The target is an RNA polymerase sigma-24 subunit of the ECF subfamily, from Sphingobacteriaceae.

Target sequence: MHTQMSDAELIELLRQDDQAAMREIFERYWKKLFSVALNRLAVPEQAEECVLDVLISVWERRNNLSLKHTLATYLAVAVKYRAIRILAKEYQKGLQNTVELKAYELYGYDVSSVDEYILEKELMETLETAVKQLPEKCRLIYRMSSEQGMSYKEIAKKLNLSEKTVQAHLTKATKTLRSDLGKQYPTFLISVVITSLHHLS

Starting nanobody, numbered sequentially: QVKLEESGGGLVQAGGSLRLSCAASGRTSGFLEMGWFRQTPGKERELVAAIGWFNGKTHYADSVKGRFTISRDNAKSTVYLQMNSLKPEDTAVYYCAAETIISGRRYWGPGTQVTVSS

A model of the two together, with the target as the first chain:
């Protein structure tokens, strides 16, 4: 049965066009990936579509997929990239009706014409560097929220902290990340990336 | 939710052909498998043909192999059943079915009547 197989074995089955392996990958990762997506998108239907798109892309890229890290890590990162693309489109639509749209145009950013792949990769690499520079407890709590899709209640229970303490660390991490990314990226892109648990709580 | 609608049924002479279509609407990106079942009065639904949404692999009931062909158009979220060399025994209500990856549940269309006269 597929339930006994490692992720590496499941990927090899996908390369053999065994679509039943897709169901096993889905069952292993759906809940976690949905939480990661929902944490960023806030709309369940969008989060569901985001995760499905990522899983479909795993099938499509199965012959060219080279995992440097675990499949779980690859999927979580892919969900983050996909969610950023969804949020960028929605943020751009909202900007068409605000004064801030003109300010972004003056900085020379045209989100509709940006190479999404290169911008997403560079932005996520810059974010990862900034995350690595966070104080240890802030970094741990941020990764639990961002990478594992944990609510602040779940984080508080697991770390034996109050919910207020977890929220304070997440607020500090978010503020630090916004400051660091603000040196290189316009505010609307930072908001897309750092649209966070704070909006969900 | 997924909504399935069949079309293309009707009355046909033995030896003739029909093409059934099943269009899916709603959340259509998460299919794992789609196919066709048929049912005569007083009997259980039986599988006629199925196609894997990702790999395109097909399966047919022995009674229709060589005569029926299932195909898909993923861009239109549509599955087709080309039925050739029809026999009176093929007379049934044909149901489209889809299995989604999310729920693992099978969704059904309302069915379309196929009647093959001698």
């Amino acid at each position: 049965m597929h339930t006994q197989m490692s992720d590496a074995e499941l990927i090899e089955l996908l390369r053999q066009d065994d679509q039943a392996a897709m169901r096993e990958i889905f069952e292993r990762y759906w809940k976690k990936l949905f939480s990661v997506a929902l944490n960023r998108l806030a709309v369940p239907e969008q989060a569901e579509e985001c995760v499905l798109d990522v899983l479909i892309s795993v099938w499509e890229r199965r012959n060219n997929l080279s995992l440097k890290h675990t499949l779980a890590t690859y999927l979580a990162v892919a969900v983050k990239y996909r969610a950023i693309r969804i949020l960028a489109k929605e943020y751009q639509k909202g900007l068409q009706n605000t004064v801030e749209l003109k300010a972004y145009e003056l900085y020379g950013y045209d989100v509709s014409s940006v190479d999404e792949y290169i911008l997403e990769k560079e932005l996520m690499e810059t974010l990862e560097t900034a995350v690595k520079q966070l104080p240890e407890k802030c970094r741990l709590i941020y990764r639990m929220s961002s990478e594992q899709g944990m609510s602040y209640k779940e984080i508080a229970k697991k770390l034996n902290l109050s919910e207020k303490t977890v929220q304070a660390h997440l607020t500090k991490a978010t503020k630090t990340l916004r400051s660091d990314l603000g040196k290189q990226y316009p505010t609307f892109l930072i908001s897309v990336v750092i649209t966070s648990l704070h909006h969900l709580s | 939710q997924v909504k399935l609608e069949e079309s293309g049924g009707g009355l046909v002479q033995a030896g003739g052909s029909l093409r059934l279509s099943c269009a899916a609407s709603g959340r259509t990106s998460g299919f794992l498998e789609m196919g066709w079942f048929r049912q005569t009065p007083g009997k259980e639904r039986e599988l006629v043909a199925a196609i894997g949404w990702f790999n395109g692999k097909t399966h047919y009931a022995d009674s229709v192999k060589g005569r029926f062909t299932i195909s898909r158009d993923n861009a239109k979220s549509t599955v087709y059943l080309q039925m050739n060399s029809l026999k009176p025994e093929d007379t049934a209500v044909y149901y489209c079915a889809a299995e989604t990856i999310i729920s693992g549940r099978r969704y059904w269309g309302p069915g379309t009547q196929v009647t093959v006269s001698s």

Every structure and binding effect described here is a computed prediction, not a measurement.

## Design 1

Problem: In the binder's CDR1 loop, Ser29 grazes target Leu52 and Ile56, while Leu32 rests on target Gln19 and makes a backbone hydrogen bond with it. What's the predicted verdict on S29F with L32F?

Solution: Indifferent, so the starting design remains the running best. The binder docks differently, with Phe32 against target Leu52 and Phe29 lacking a steady partner.

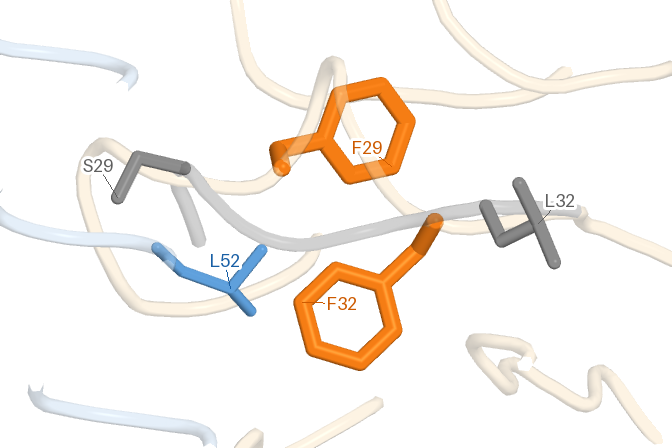
S29F and L32F near target Leu52, designs superimposed, with old side chains gray, new ones orange and target residues blue. Here and below, any dashes link polar atoms that lie close in one sampled model; the discussion ignores those that don't recur across predictions.

## Design 2

Problem: Like Ser29, binder Gly30 only brushes target Leu52. Is the S29R, G30F variant expected to bind worse?

Solution: No, better, and it becomes the running best. Arg29 forms a salt bridge with target Asp53, and Phe30 nestles against target Phe26, Trp30, Glu48 and Leu52. Binder Thr100 and Ile101 gain backbone hydrogen bonds to target Arg23. Pairing a charge and covering a largely hydrophobic patch may both help.

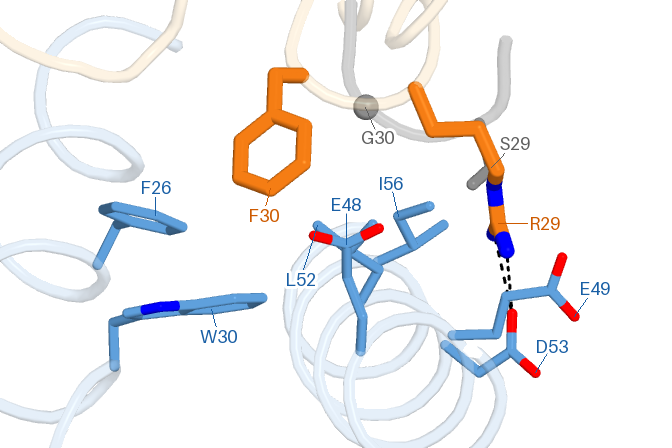
S29R and G30F with target Phe26, Trp30, Glu48, Leu52 and Asp53.

## Design 3

Problem: Binder Leu32 lies against target Gln19 and Arg23, and Ile101 in CDR3 against target Met22, Arg23 and Phe26. Could L32A with I101T cost the binder some grip?

Solution: Yes, the predicted grip loosens greatly, and no reliable binding pose emerges. The smaller side chains probably give up too much nonpolar packing.

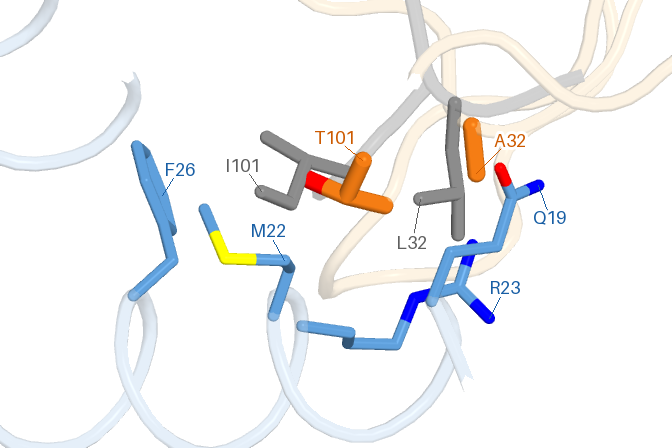
L32A and I101T, designs superimposed, with target Gln19, Met22, Arg23 and Phe26.

## Design 4

Problem: Arg27 in CDR1 pairs with target Glu48. Asn55 in CDR2 hydrogen-bonds to the backbone of target Asp17 and touches target Gln19 and Trp59. How is modelled binding affected by R27K with N55T?

Solution: Very negatively. Lys27 keeps the salt bridge, and Thr55 hydrogen-bonds to target Gln19 but no longer to Asp17. Binder Trp53 and Phe54 lose their backbone bonds to that glutamine, suggesting that the CDR2 hydrogen-bond network matters.

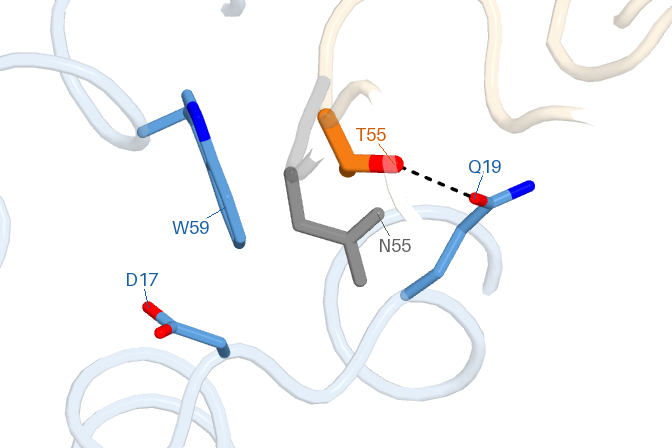
N55T with target Asp17, Gln19 and Trp59.

## Design 5

Problem: In CDR3, Glu99 forms a salt bridge with target Arg23, and Ile102 leans on target Phe26. Which tag fits the prediction for E99W with I102L: better, worse or tie?

Solution: Worse. Leu102 still reaches target Phe26, but Trp99 finds no lasting contact, and binder Ile101 loses its backbone bond to target Arg23. Removing that arginine's charged partner is the likely cost.

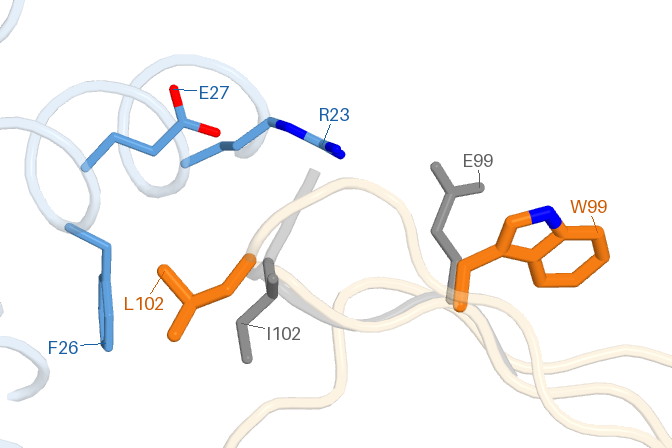
E99W and I102L with target Arg23, Phe26 and Glu27.

## Design 6

Problem: In CDR2, Gly52 lightly touches target Gln19, and Lys57 skims target Gln16 and Asp17. Does G52F with K57F make the binder stickier?

Solution: No, it is predicted to be far less sticky, with no dependable pose. A ring in place of glycine may crowd target Gln19.

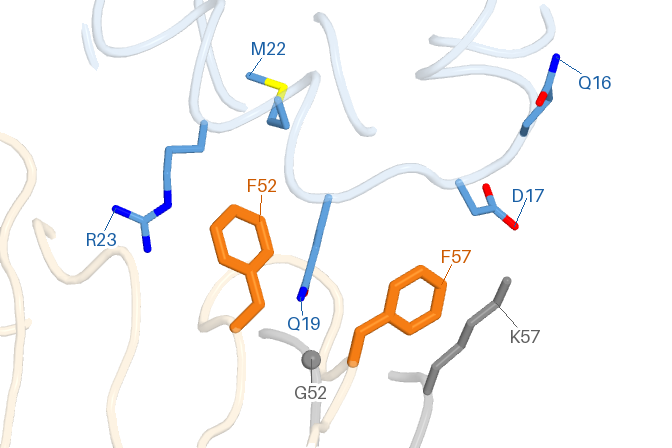
G52F and K57F with target Gln16, Asp17 and Gln19.

## Design 7

Problem: Binder Gly52 still sits by target Gln19, and Lys57 by target Gln16 and Asp17. What's the verdict on G52R with K57G?

Solution: Unfavorable: much weaker predicted binding, and the binder cannot be placed with confidence. Position 52 may lack room for a large side chain, though both designs testing it also remove Lys57.

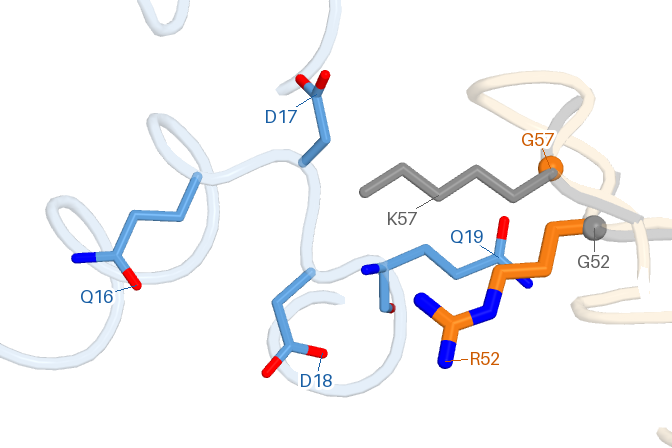
G52R and K57G, designs superimposed, with target Gln16 through Gln19.

## Design 8

Problem: Binder Arg29 pairs with target Asp53, and Phe30 covers the patch around target Phe26 and Leu52. Is the R29I, F30I variant expected to bind worse?

Solution: Yes, worse. The binder repositions, setting Ile30 against target Trp59 and leaving Ile29 unengaged. The charge and ring probably help hold CDR1 in place.

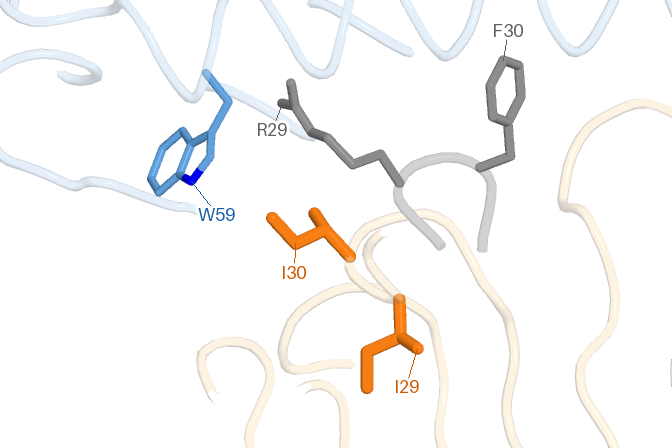
R29I and F30I, designs superimposed, with target Trp59.

## Design 9

Problem: Binder Phe30 and Ile102 both touch target Phe26, and Phe30 also meets target Trp30, Glu48 and Leu52. Could F30W with I102V cost some grip?

Solution: No, the computed grip stays about as before, and the running best stands. Both new residues keep the same partners, so the patch seems to accept either aromatic ring.

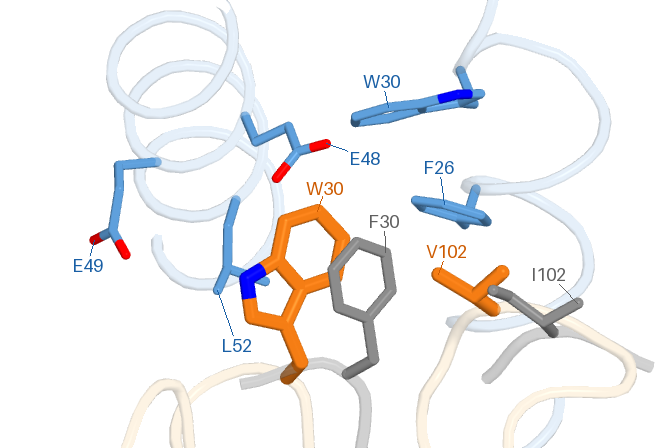
F30W and I102V with target Phe26, Trp30, Glu48 and Leu52.

## Design 10

Problem: In CDR3, Thr100 makes a backbone hydrogen bond to target Arg23, and Ser103 hydrogen-bonds to target Glu27. How is predicted binding affected by T100K with S103D?

Solution: It isn't, really, and neither change is kept. Both new residues merely graze target Arg23, and binder Leu32 stops packing there. Binder Ile102 gains contact with target Trp30, which may compensate.

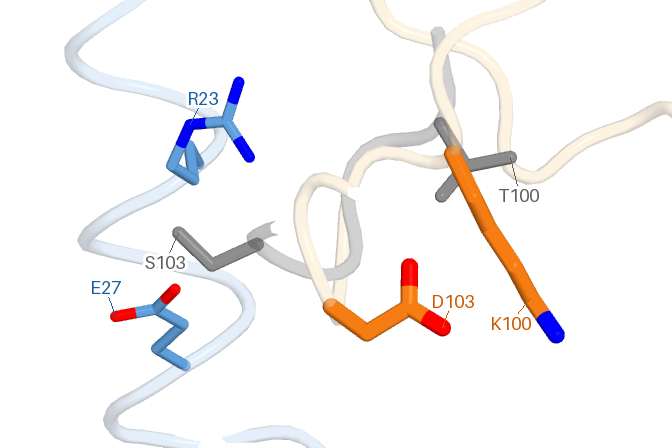
T100K and S103D with target Arg23 and Glu27.

## Design 11

Problem: Binder Lys57 brushes target Gln16 and Asp17, while Ile101 sits among target Met22, Arg23 and Phe26. Is the prediction for K57S with I101Y better, worse or a tie?

Solution: Far worse. Ser57 holds no contact. Tyr101 lies against target Phe26 and Trp30, giving up Met22 and Arg23, and binder Leu32 no longer packs against target Gln19. Tyrosine may fit poorly in isoleucine's niche.

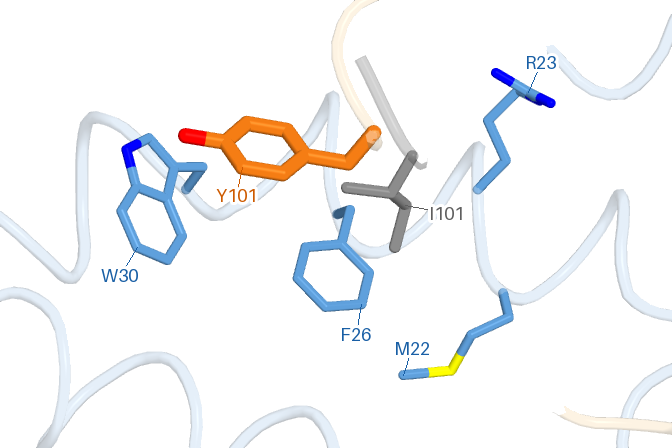
I101Y with target Met22, Arg23, Phe26 and Trp30.

## Design 12

Problem: In CDR2, Phe54 fits against target Gln19, Met22, Ile56 and Trp59, and Asn55 bonds to target Asp17 and Gln19. Does F54V with N55Q make the binder stickier?

Solution: No, far less sticky by prediction, with no trustworthy pose. Valine may underfill the site, and the longer glutamine may misalign the hydrogen bonds.

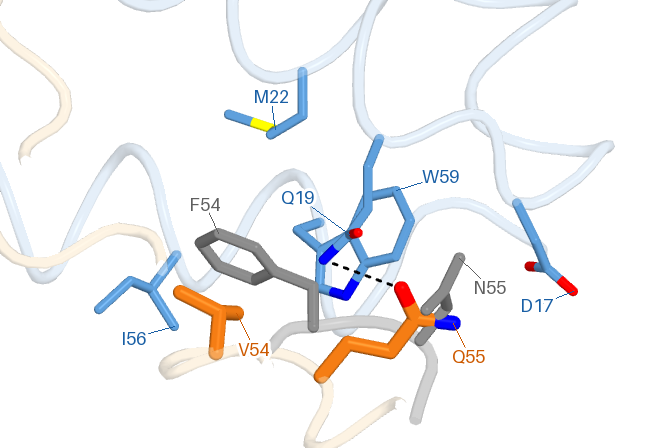
F54V and N55Q with target Asp17, Gln19, Met22, Ile56 and Trp59.

## Design 13

Problem: Binder Phe30 covers the area around target Phe26 and Leu52, and Phe54 that around target Met22 and Trp59. What's the verdict on F30V with F54W?

Solution: Unfavorable: weaker modelled binding. Trp54 keeps its predecessor's partners, but Val30 reaches only target Leu52. Binder Leu32 stops packing against target Arg23, and binder Trp53 loses its bond to target Gln19. Reduced coverage at position 30 is a plausible cause.

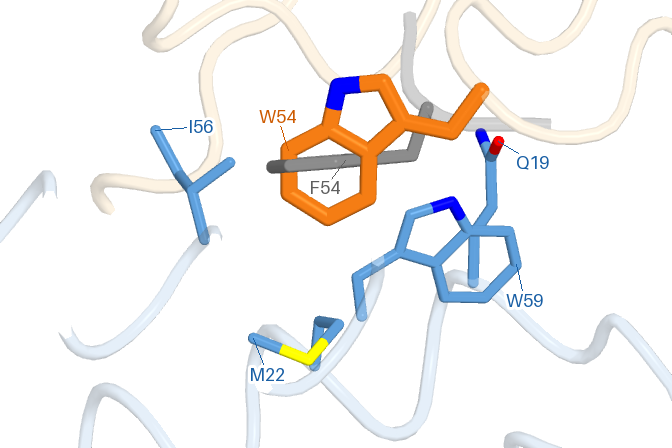
F54W with target Gln19, Met22, Ile56 and Trp59.

## Design 14

Problem: Thr58 in CDR2 has no regular target partner, and binder Thr100 makes a backbone bond to target Arg23. Is the T58A, T100L variant expected to bind worse?

Solution: No, better, and both changes join the running best. Ala58 makes no steady contact, Leu100 just brushes target Arg23, and binder Ile102 picks up target Trp30. That contact also appears in designs that do not improve, so the gain remains unexplained.

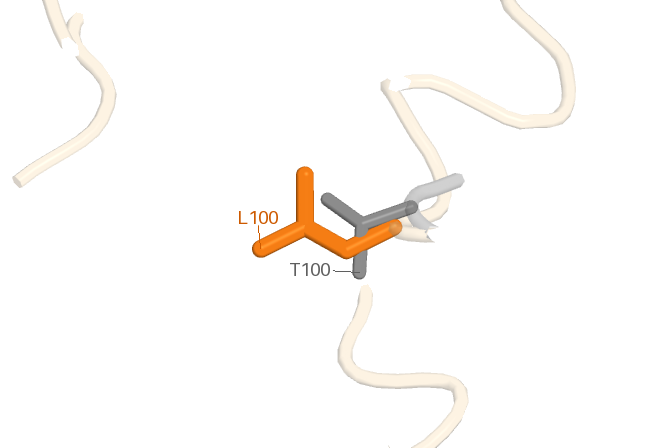
T100L, with no target residue close enough to draw.

## Design 15

Problem: Binder Leu32 touches target Gln19 and Arg23, and Gly104 in CDR3 grazes the same arginine. Could L32Y with G104Q cost some grip?

Solution: No, the predicted grip tightens, making this the running best. Tyr32 keeps leucine's contacts, adds packing against target Ala20 and hydrogen-bonds to its backbone. Gln104 remains peripheral, so tyrosine seems the likelier contributor, although neither change is tested alone.

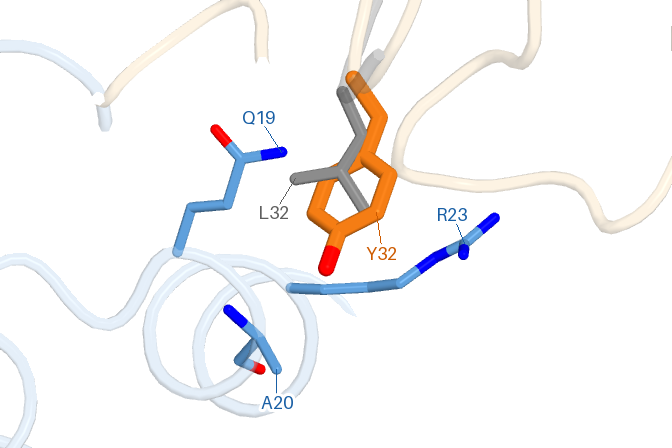
L32Y with target Gln19, Ala20 and Arg23.

## Design 16

Problem: Binder Tyr32 engages target Gln19, Ala20 and Arg23, and Ile101 engages target Met22, Arg23 and Phe26. How is computed binding affected by Y32K with I101Q?

Solution: Very negatively, and no convincing pose remains. Flexible polar side chains probably pack poorly here, and lysine may repel target Arg23.

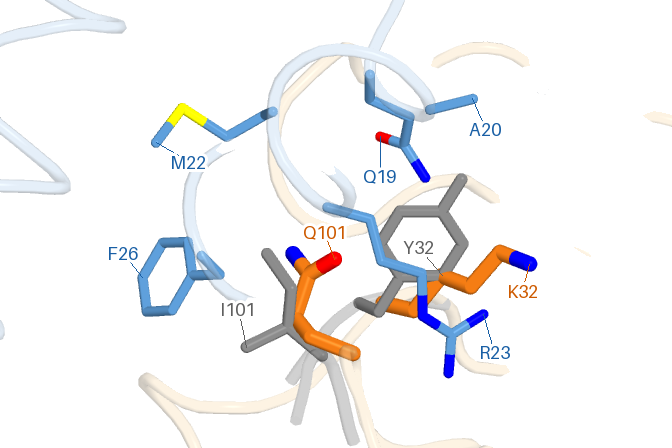
Y32K and I101Q, designs superimposed, with target Gln19, Ala20, Met22, Arg23 and Phe26.

## Design 17

Problem: Binder Arg29 lies along target Leu52 and pairs with Asp53, while Tyr32 hydrogen-bonds to target Gln19 and Ala20. Which tag suits the prediction for R29L with Y32F: better, worse or tie?

Solution: Much worse. The binder adopts another pose, where neither new residue holds a contact. The lost charge and hydroxyl may both help orient the loop.

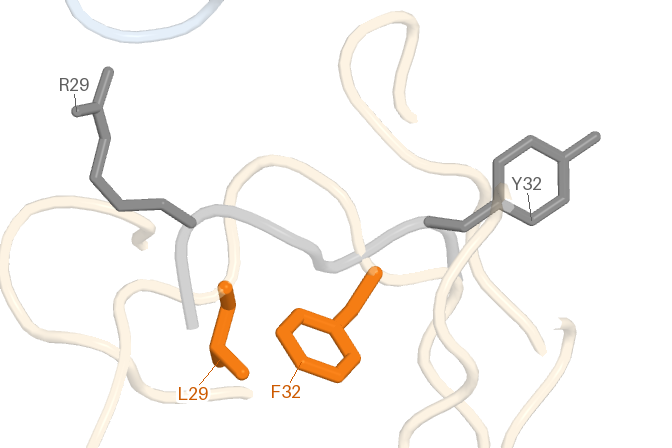
R29L and Y32F, designs superimposed, with no target residue close enough to draw.

## Design 18

Problem: Binder Arg29 meets target Leu52 and Asp53, and Ile101 meets target Met22, Arg23 and Phe26. Does R29V with I101M make the binder stickier?

Solution: No, it is computed to be far less sticky. The pose shifts, and neither replacement steadily touches the target. Hydrophobicity apparently cannot stand in for the salt bridge, isoleucine's branched shape, or both.

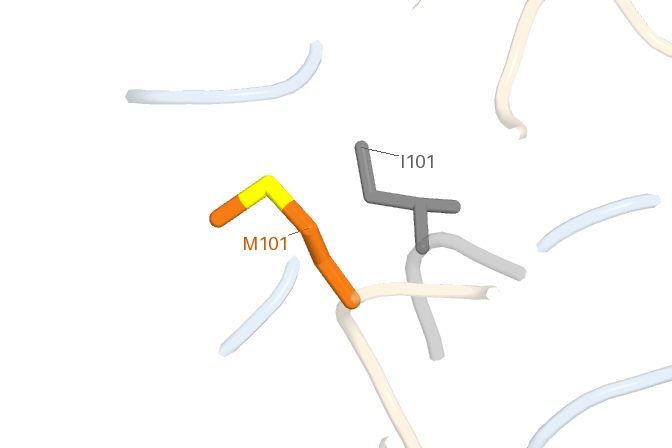
I101M, designs superimposed, with no target residue close enough to draw.

## What this target wants

Design 15 is the overall best, carrying S29R, G30F, L32Y, T58A, T100L and G104Q. It is predicted to bind far better than the start, through a confidently modelled interface.

Final sequence: QVKLEESGGGLVQAGGSLRLSCAASGRTRFFYEMGWFRQTPGKERELVAAIGWFNGKAHYADSVKGRFTISRDNAKSTVYLQMNSLKPEDTAVYYCAAELIISQRRYWGPGTQVTVSS

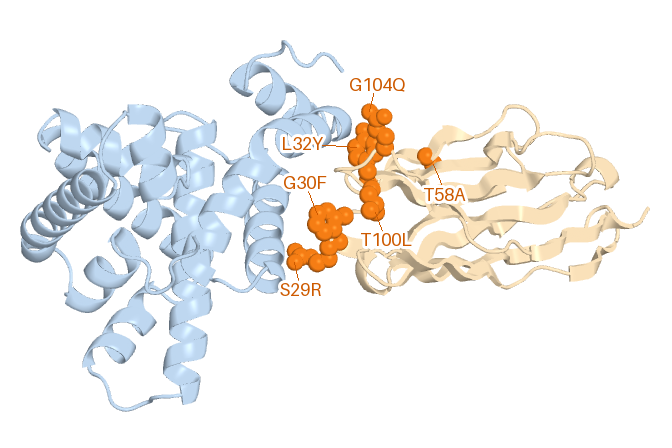
The final complex, with the target pale blue, the binder pale orange and changed side chains as orange spheres.

In CDR1, the predictions favor positive charges at 27 and 29 facing target Glu48 and Asp53, an aromatic ring at 30 over target Trp30 and Leu52, and tyrosine at 32 beside target Gln19 and Ala20. In CDR2, they favor glycine at 52, a ring at 54 against target Met22 and Trp59, and asparagine at 55 bonding to target Asp17 and Gln19. In CDR3, they favor Glu99 paired with target Arg23, backbone bonds to that arginine, and Ile101 plus an aliphatic residue at 102 against target Phe26.

The predictions argue against hydrophobic replacements for binder Arg29, aliphatic residues at 30, bulk at 52, and replacing Asn55, Glu99 or Ile101. Because the changes come in pairs, each single-position preference is an inference.